The target is the histidine triad nucleotide-binding protein from Bdellovibrionota.
Target sequence: MDCIFCKIVAGQIPSPRLYEDANTIVIRDVSPQSKHHFLVLPKKHVASLADLFANEAEGRGVMGDLFSAANAVAKQEGLLTAGFRSVINTGADGGQTVFHLHLHVLGGQKMKGTFA
Starting nanobody, with residues counted sequentially along the chain: QVQLAESGGGLVQAGGSLRLSCAASGRTSSLFGMGWFRQAPGKERDFVAGISVEDGGTYYADSVKGRFTITRDNYKNTLYLQMDSLKPEDTAVYYCKGWYVDRARPEIGEVWGQGTLVTVSS

Modelled complex:
Amino acid sequence: MDCIFCKIVAGQIPSPRLYEDANTIVIRDVSPQSKHHFLVLPKKHVASLADLFANEAEGRGVMGDLFSAANAVAKQEGLLTAGFRSVINTGADGGQTVFHLHLHVLGGQKMKGTFA
Amino acid sequence: QVQLAESGGGLVQAGGSLRLSCAASGRTSSLFGMGWFRQAPGKERDFVAGISVEDGGTYYADSVKGRFTITRDNYKNTLYLQMDSLKPEDTAVYYCKGWYVDRARPEIGEVWGQGTLVTVSS
């Protein structure tokens, strides 16, 4: 598969894993937009949030997995007290450029108040 | 620009060892990962091993775990692959690969070396 995140999941692109369990990994964004910028991804390839929810039960499970991992890494990195921002971009208008579902976690600094 | 140059390939008998080197030059500070791939005749390039520049974490294909060791010398900007307990199926051209961040866009850039041939005789 010609997906960059699938290659990272398979270990074919070396990226430090801040967290890993049976279904989920967390890595650092190589072009961070804040002091801490993590990407939380399912190991299984699914293109987007919208594609995921073609199956409701699977969708709910995966969202639980992603946000559980995000919070675990935020705790490890000391972001729980000051806070962090969680973002999923969906589709072209949502700013998605890699079509393997991933959750951005941004923190370590004050976030801008604007969303577009 | 990053350039990669491999060396250390050759002919070795099964059970033997070789050490491959990959010297990186140019804008090596943009690299975030390096690794080794191999291509047997008539096959696609397959991942062998990788190392993260940031934390030194290593990654291996299942077929080489326990036999191959990837290391990197940060001061010499040189990547190594120690290959032990070599088997005839390890025969391939071995390529060094680097991953870097493209400043113009948040994309992963890739660079390859020229390759070095490893032949393992039975």
No binding was measured here: the structures are computed models, and each design was judged by how its modelled interface with the target scored.

Under the Glu54→Ser variant, interaction with the target was predicted to be disfavoured. Residue 54 is in CDR2 of the binder. The mutation replaced a long, negatively charged side chain with a small polar one, but the model had no dependable placement of the nanobody on the target before or after, so no contact accounts for the drop. The starting design remained the baseline.

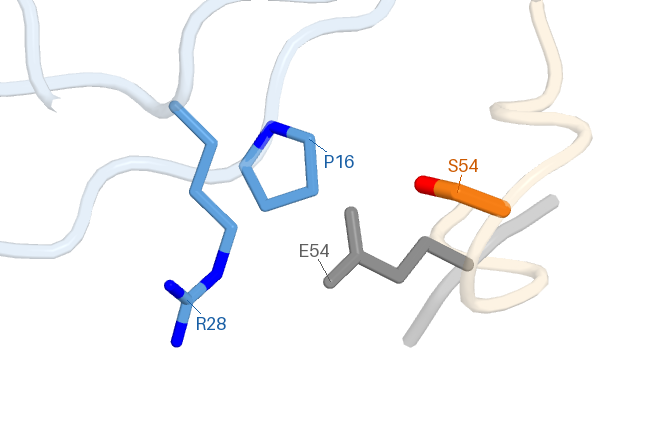
Glu54→Ser, with the old side chain in gray, the new one in orange and the target's Pro16 and Arg28 in blue. Each close-up shows one of several predicted models, with close polar atoms joined by dashes; the text counts only contacts that most of the models share.

In the second round Gly33→Met was assessed, and the binder was predicted to underperform the baseline. This CDR1 position went from having no side chain to carrying a long, flexible, hydrophobic one. Added bulk can help only if there is a surface to receive it, and neither model showed reliably what residue 33 faced. The reason stays open, and glycine was kept.

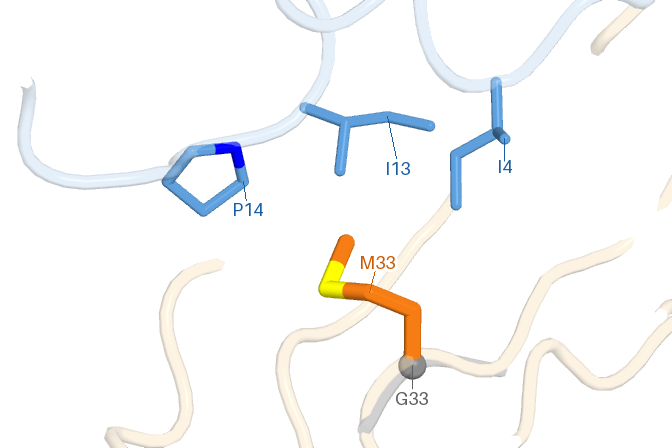
Gly33→Met, with the old binder laid onto the new pose, beside the target's Ile4, Ile13 and Pro14.

The binder bearing Glu54→Leu was predicted to engage the target less tightly than the baseline did. Here the CDR2 glutamate gave way to a greasy side chain of moderate size, exchanging charge for hydrophobicity. With no trustworthy interface in either model, it can't be said whether the lost charge or the new shape mattered. Glu54 stayed in the baseline.

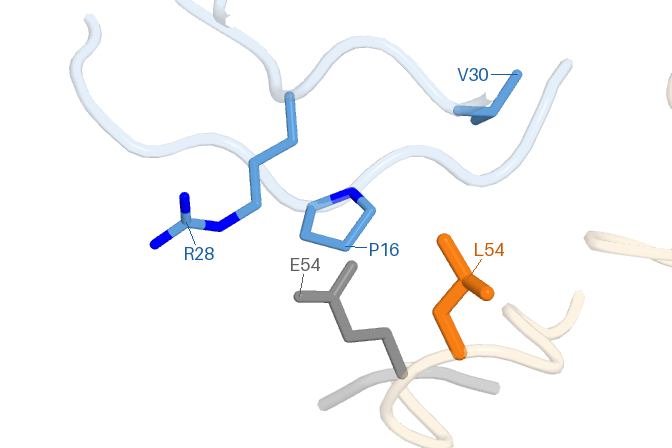
Glu54→Leu, with the target's Pro16, Arg28 and Val30.

Relative to the baseline, Asp55→Trp weakened the predicted association with the target. The mutation put the largest aromatic side chain where CDR2 had a short acidic one. Tryptophan often does well against prolines and other flat, nonpolar surfaces, yet the model gave no firm evidence that residue 55 met one. The contacts leave the result unexplained, and the aspartate was retained.

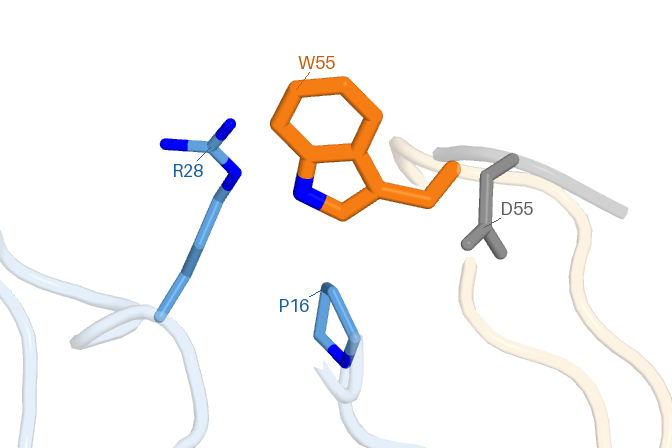
Asp55→Trp, with the target's Pro16 and Arg28.

It would seem, from the prediction, that Ile51→Lys/Tyr59→Ile left affinity for the target lower. Both residues belong to CDR2. One mutation placed a positive charge where there had been a hydrophobic side chain; the other removed an aromatic ring and its hydroxyl. Neither the old nor the new complex was modelled with confidence, and the two changes came together, so the decline can't be assigned to either. The baseline did not change.

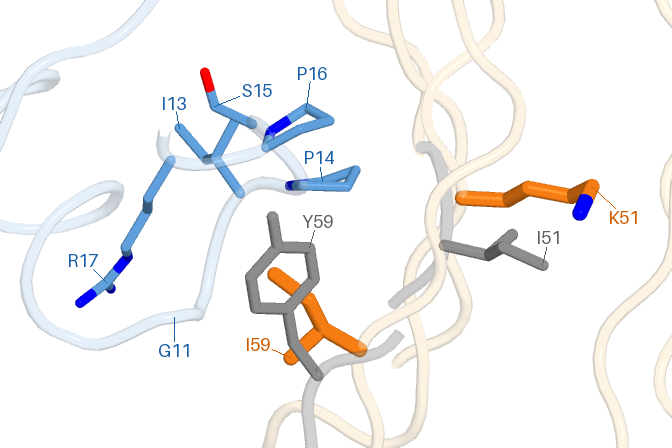
Ile51→Lys and Tyr59→Ile, with target residues Gly11, Ile13, Pro14, Ser15, Pro16 and Arg17.

Introducing Gly50→Val/Glu54→Tyr gave a predicted decline in binding. The first mutation added a branched side chain to a CDR2 glycine, and the second traded the nearby glutamate for an aromatic residue with a hydroxyl. The binding arrangement was still unresolved in the models, which therefore offer no contact to blame and no way to separate the pair. Neither mutation was carried forward.

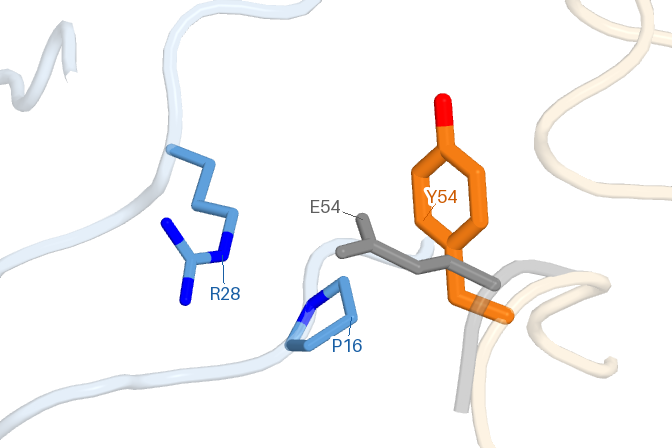
Glu54→Tyr, with the target's Pro16 and Arg28.

Under the Ile51→Trp/Asp55→Tyr variant, interaction with the target was predicted to be disfavoured. Two aromatic side chains entered CDR2, one replacing a compact hydrophobic residue and the other an acid. Such residues can supply a lot of buried surface, but no reliable pose showed these two doing so. The cause is unknown, and the baseline kept Ile51 and Asp55.

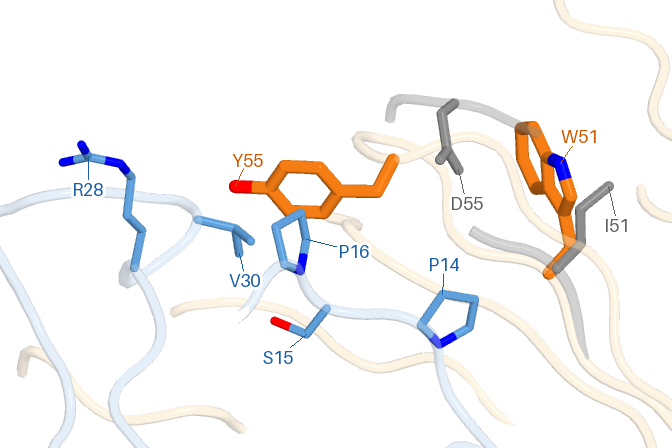
Ile51→Trp and Asp55→Tyr, with the old binder laid onto the new pose, beside the target's Pro14, Ser15, Pro16, Arg28 and Val30.

The next round assessed Gly50→Leu/Pro106→Ile, and the binder was predicted to underperform the baseline. Leucine added bulk in CDR2, while in CDR3 isoleucine replaced the rigid ring of proline with a flexible hydrophobic chain. The models placed neither residue dependably against the target, so the fall has no visible explanation. Both original residues stayed.

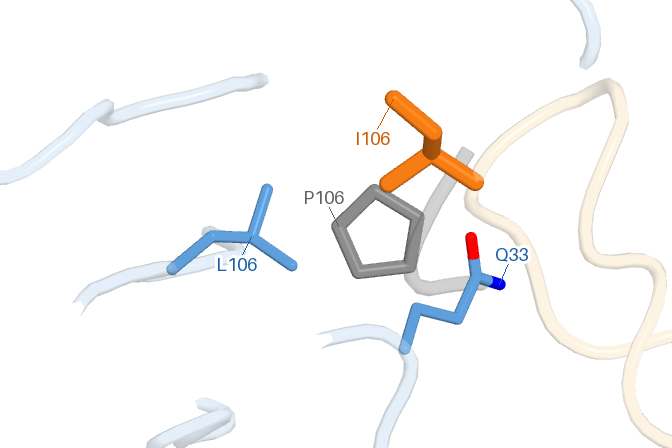
Pro106→Ile, with the old binder laid onto the new pose, beside the target's Gln33 and Leu106.

The binder bearing Val101→Pro was predicted to engage the target far more tightly than the baseline did. This was a lone mutation in CDR3, and with it the model settled on a confident pose in which Pro101 lay against the target's Val30. Both valine and proline are hydrophobic, so the gain may owe something to proline's stiffness, which limits the shapes a loop can take. Val101→Pro entered the baseline.

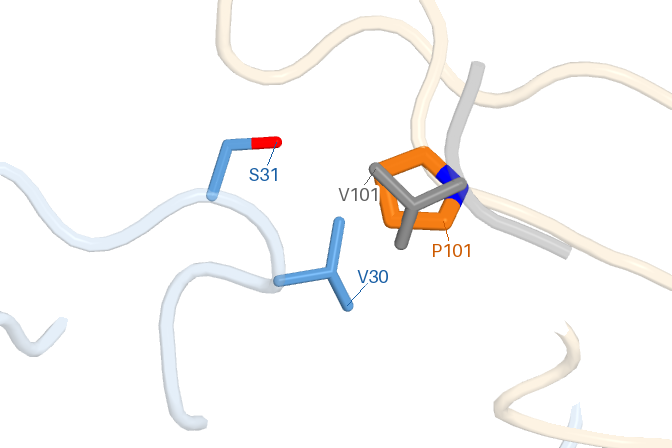
Val101→Pro, with the target's Val30 and Ser31.

Relative to this new baseline, Trp99→Phe/Pro106→Arg strengthened the predicted association with the target. Both residues are in CDR3. Phe99 kept the packing of Trp99 against the target's Ile13 and Pro14, while Arg106 rested on Ser31, where Pro106 had only brushed Ile4. The nanobody also shifted: its Phe32 left Val30 for Pro14, Ser15 and Pro16, Ser52 lost its packing on Pro16, and Glu54 gave up a salt bridge with Arg28. The gain plausibly reflects the better-placed aromatic ring of Phe32, but the two mutations were not separated. Both were carried forward.

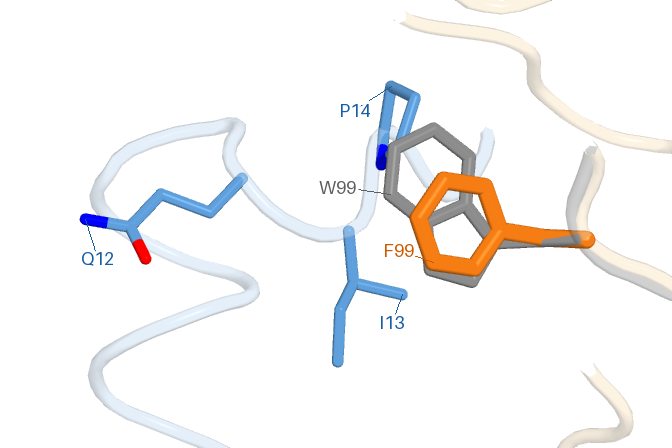
Trp99→Phe, with the old binder laid onto the new pose, beside the target's Gln12, Ile13 and Pro14.

It would seem, from the prediction, that Tyr59→Phe/Glu107→Arg left affinity for the target about where it was. In CDR2, Tyr59 had packed on the target's Gly11, Pro14 and Arg17 and formed a hydrogen bond with Arg17; Phe59 kept the packing and lost the bond. In CDR3, residue 107 only grazed Val30, as glutamate or as arginine. The binder's Phe32 also lost its packing on Pro14. Perhaps the ring at 59 matters more than its hydroxyl, though a paired change can't prove it. The baseline stayed put, with Tyr59 and Glu107.

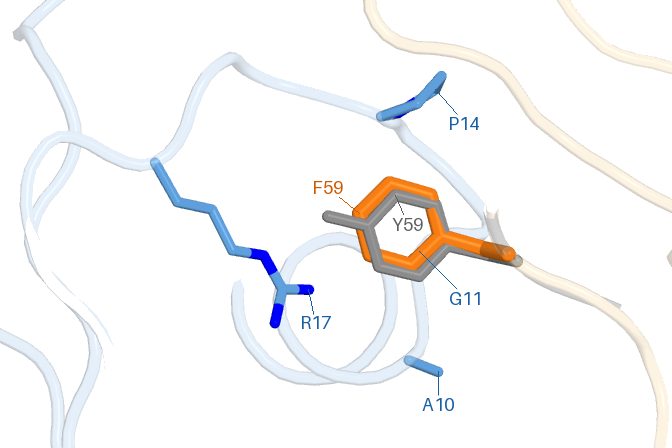
Tyr59→Phe, with the target's Ala10, Gly11, Pro14 and Arg17.

Introducing Glu54→Leu/Arg106→Pro gave a large predicted decline in binding. Leu54 packed on the target's Pro16 just as Glu54 had, but Pro106 moved from Ser31 to Ile4. Phe32 swung back to Val30, abandoning Pro14 and Pro16, and Arg103 lost a hydrogen bond to the backbone of Val30. Pro101 did pack on Val30, while Glu107 came close to Asp29, a like charge. Losing Phe32's hold on the prolines is a likely contributor, but the variant doesn't show which mutation caused it. Both were dropped.

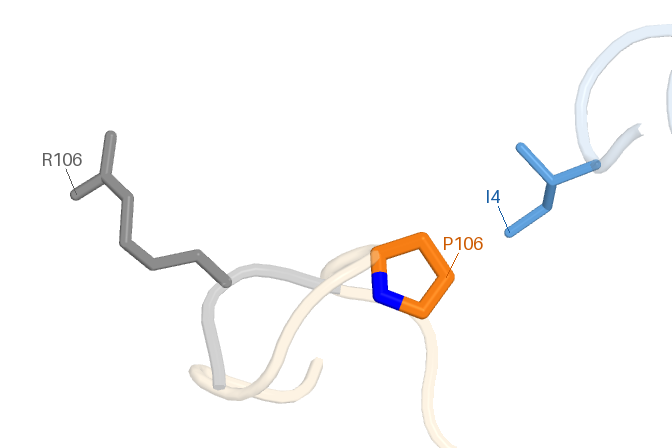
Arg106→Pro, with the old binder laid onto the new pose, beside the target's Ile4.

Under the Ser52→Ile/Gly57→Arg/Tyr59→Phe variant, all in CDR2, interaction with the target was predicted to be favoured. Ser52 had barely met the target's Pro14, Ser15 and Pro16; Ile52 packed on all three. Arg57, where glycine had made no steady contact, formed a salt bridge with Glu20, though it also sat near the like-charged Arg17. Phe59 held on to Gly11 and Arg17 but lost Pro14 and the hydrogen bond with Arg17. Elsewhere Phe32 let go of Ile13, and Asp55 and Arg103 lost hydrogen bonds to the backbones of Arg17 and Val30. The added hydrophobic contact and salt bridge probably outweighed these losses, with no telling how much each gave. All three mutations joined the baseline.

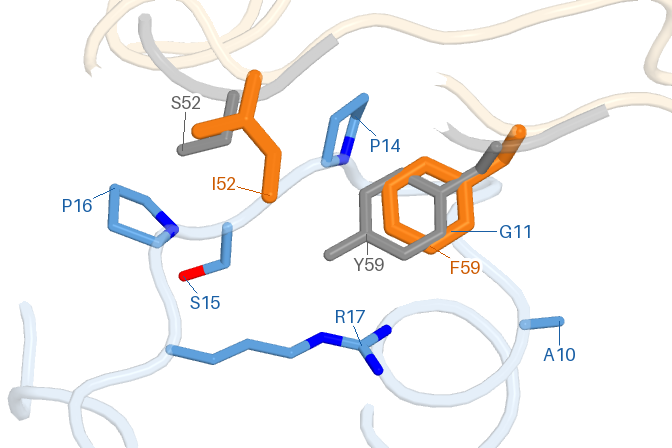
Ser52→Ile and Tyr59→Phe, with the target's Ala10, Gly11, Pro14, Ser15, Pro16 and Arg17.

Gly33→Leu/Ile51→Thr was assessed next, and the binder was predicted to underperform the baseline by a wide margin. Gly33 in CDR1 and Ile51 in CDR2 had each touched the target's Pro14 only lightly, yet with both changed the model no longer held a confident pose. Leucine's extra bulk may have crowded a tight spot, but the threonine came with it and could share the blame. The baseline was left alone.

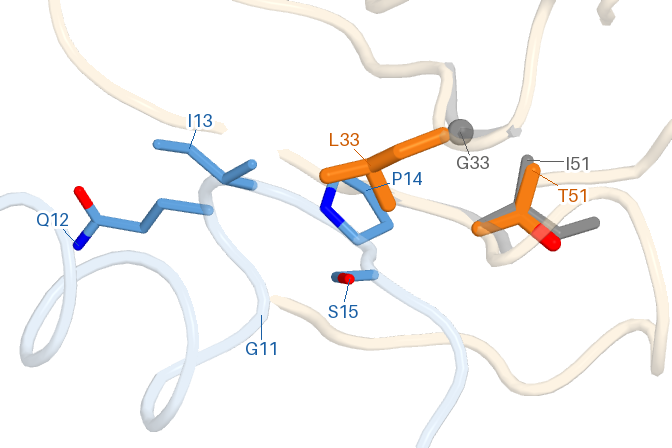
Gly33→Leu and Ile51→Thr, with the variant laid onto the earlier design's pose, beside the target's Gly11, Gln12, Ile13, Pro14 and Ser15.

The binder bearing Gly33→Trp/Met34→Trp/Glu54→Phe was predicted to engage the target far less tightly than the baseline did. In the baseline, Gly33 and Met34 of CDR1 lightly touched the target's Pro14, and Glu54 of CDR2 lightly touched Pro16. Three large aromatic residues replaced them, and the confident pose was gone. That much added volume may simply not fit, although the variant can't say which residue was too much. None was kept.

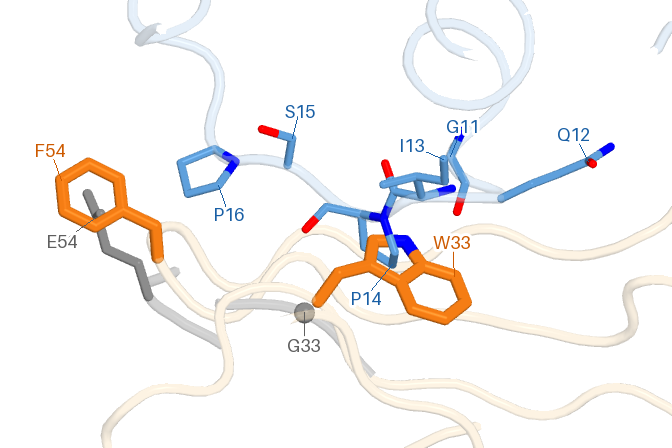
Gly33→Trp and Glu54→Phe, with the variant laid onto the earlier design's pose, beside the target's Gly11, Gln12, Ile13, Pro14, Ser15 and Pro16.

Relative to the baseline, Phe59→Tyr/Pro101→Ser greatly weakened the predicted association with the target. Phe59 had packed on the target's Gly11 and Arg17, and Pro101 of CDR3 had just touched Val30; with both replaced, no dependable pose remained. Serine is small, polar and more flexible than proline, so a loosened CDR3 is a reasonable suspicion, but the pair was not split. Phe59 and Pro101 stayed.

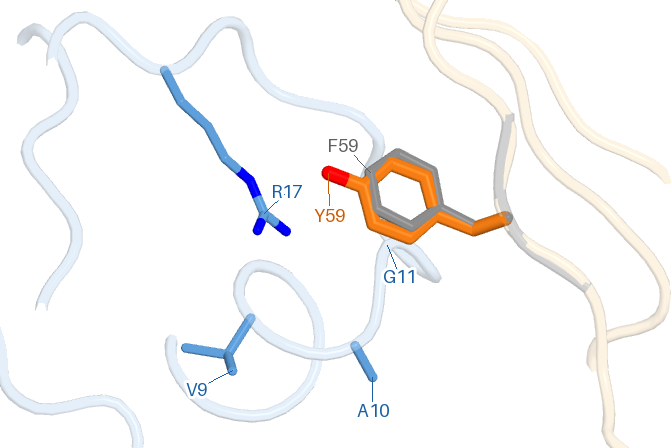
Phe59→Tyr, with the variant laid onto the earlier design's pose, beside the target's Val9, Ala10, Gly11 and Arg17.

It would seem, from the prediction, that Phe32→Leu/Ile51→Val/Phe59→Tyr left affinity for the target much lower. Phe32 in CDR1 had packed on the target's Pro14, Ser15 and Pro16, whereas Leu32 only skimmed Pro14. Val51 touched Pro14 as faintly as Ile51 had, and Tyr59 kept Gly11 and Arg17 while regaining a hydrogen bond with Arg17. The clearest loss in the contacts is the aromatic ring at 32, which makes it the leading suspect, not a proven cause. The baseline stood.

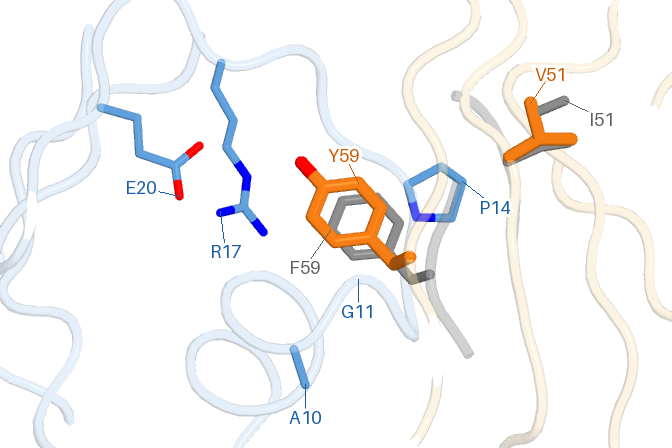
Ile51→Val and Phe59→Tyr, with the target's Ala10, Gly11, Pro14, Arg17 and Glu20.

Introducing Met34→Pro/Ile52→Arg/Ile108→Phe gave a large predicted decline in binding. Ile52 had packed on the target's Pro14, Ser15 and Pro16, and Ile108 of CDR3 on Ile13 and Val30, while Met34 made only slight contact with Pro14. The variant had no confident pose. Putting a charged side chain where Ile52 met a largely nonpolar patch may have hurt, but the other two mutations could have contributed as well. All three were discarded.

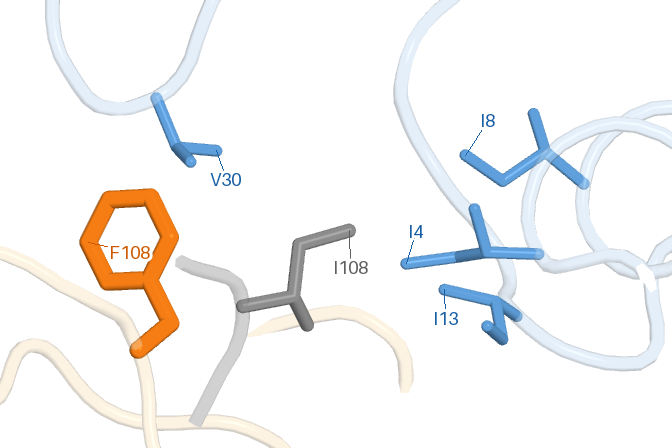
Ile108→Phe, with the variant laid onto the earlier design's pose, beside the target's Ile4, Ile8, Ile13 and Val30.

The best design overall was therefore the one carrying Ser52→Ile, Gly57→Arg, Tyr59→Phe, Trp99→Phe, Val101→Pro and Pro106→Arg, predicted to bind far better than the start.
Final nanobody: QVQLAESGGGLVQAGGSLRLSCAASGRTSSLFGMGWFRQAPGKERDFVAGIIVEDGRTFYADSVKGRFTITRDNYKNTLYLQMDSLKPEDTAVYYCKGFYPDRARREIGEVWGQGTLVTVSS

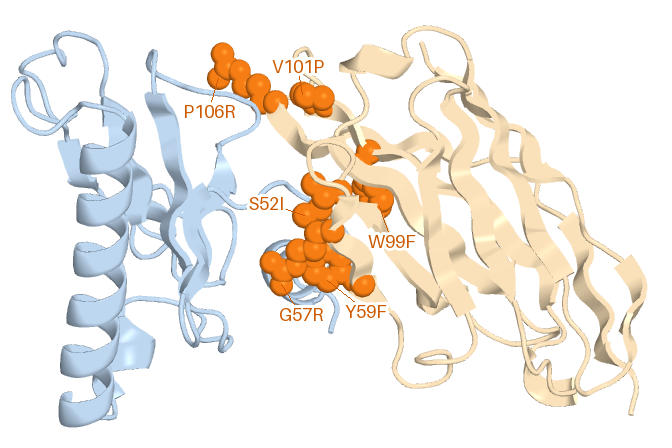
The whole final complex, with the target in pale blue, the binder in pale orange and the side chains that differ from the start as orange spheres.

What this target wants, as far as the predictions go, is a hydrophobic surface laid against its loop from Gly11 to Arg17 and against nearby Val30. They favor phenylalanine at binder position 32 and isoleucine at 52, both packed on Pro14, Ser15 and Pro16. An aromatic residue suits 99, where tryptophan and phenylalanine both covered Ile13 and Pro14, and 59, where the tyrosine's hydrogen bond with Arg17 brought no clear benefit. Isoleucine at 108 packs on Ile13 and Val30, and framework Phe47, never varied, on Gly11 and Gln12.

Proline at 101 has the firmest support, since it was tested alone and came with the first confident pose. Arginine is favored at 106, against Ser31, and at 57, where it can pair with Glu20 despite Arg17 nearby, but both arrived alongside other mutations. The predictions advise against bulk at Gly33 and against replacing Glu54, for which serine, leucine, tyrosine and phenylalanine all appeared only in variants that fared worse. They also give no support for changing Gly50, Ile51, Met34 or Asp55, though most of those changes were tested in combination, so the fault at any single position remains uncertain.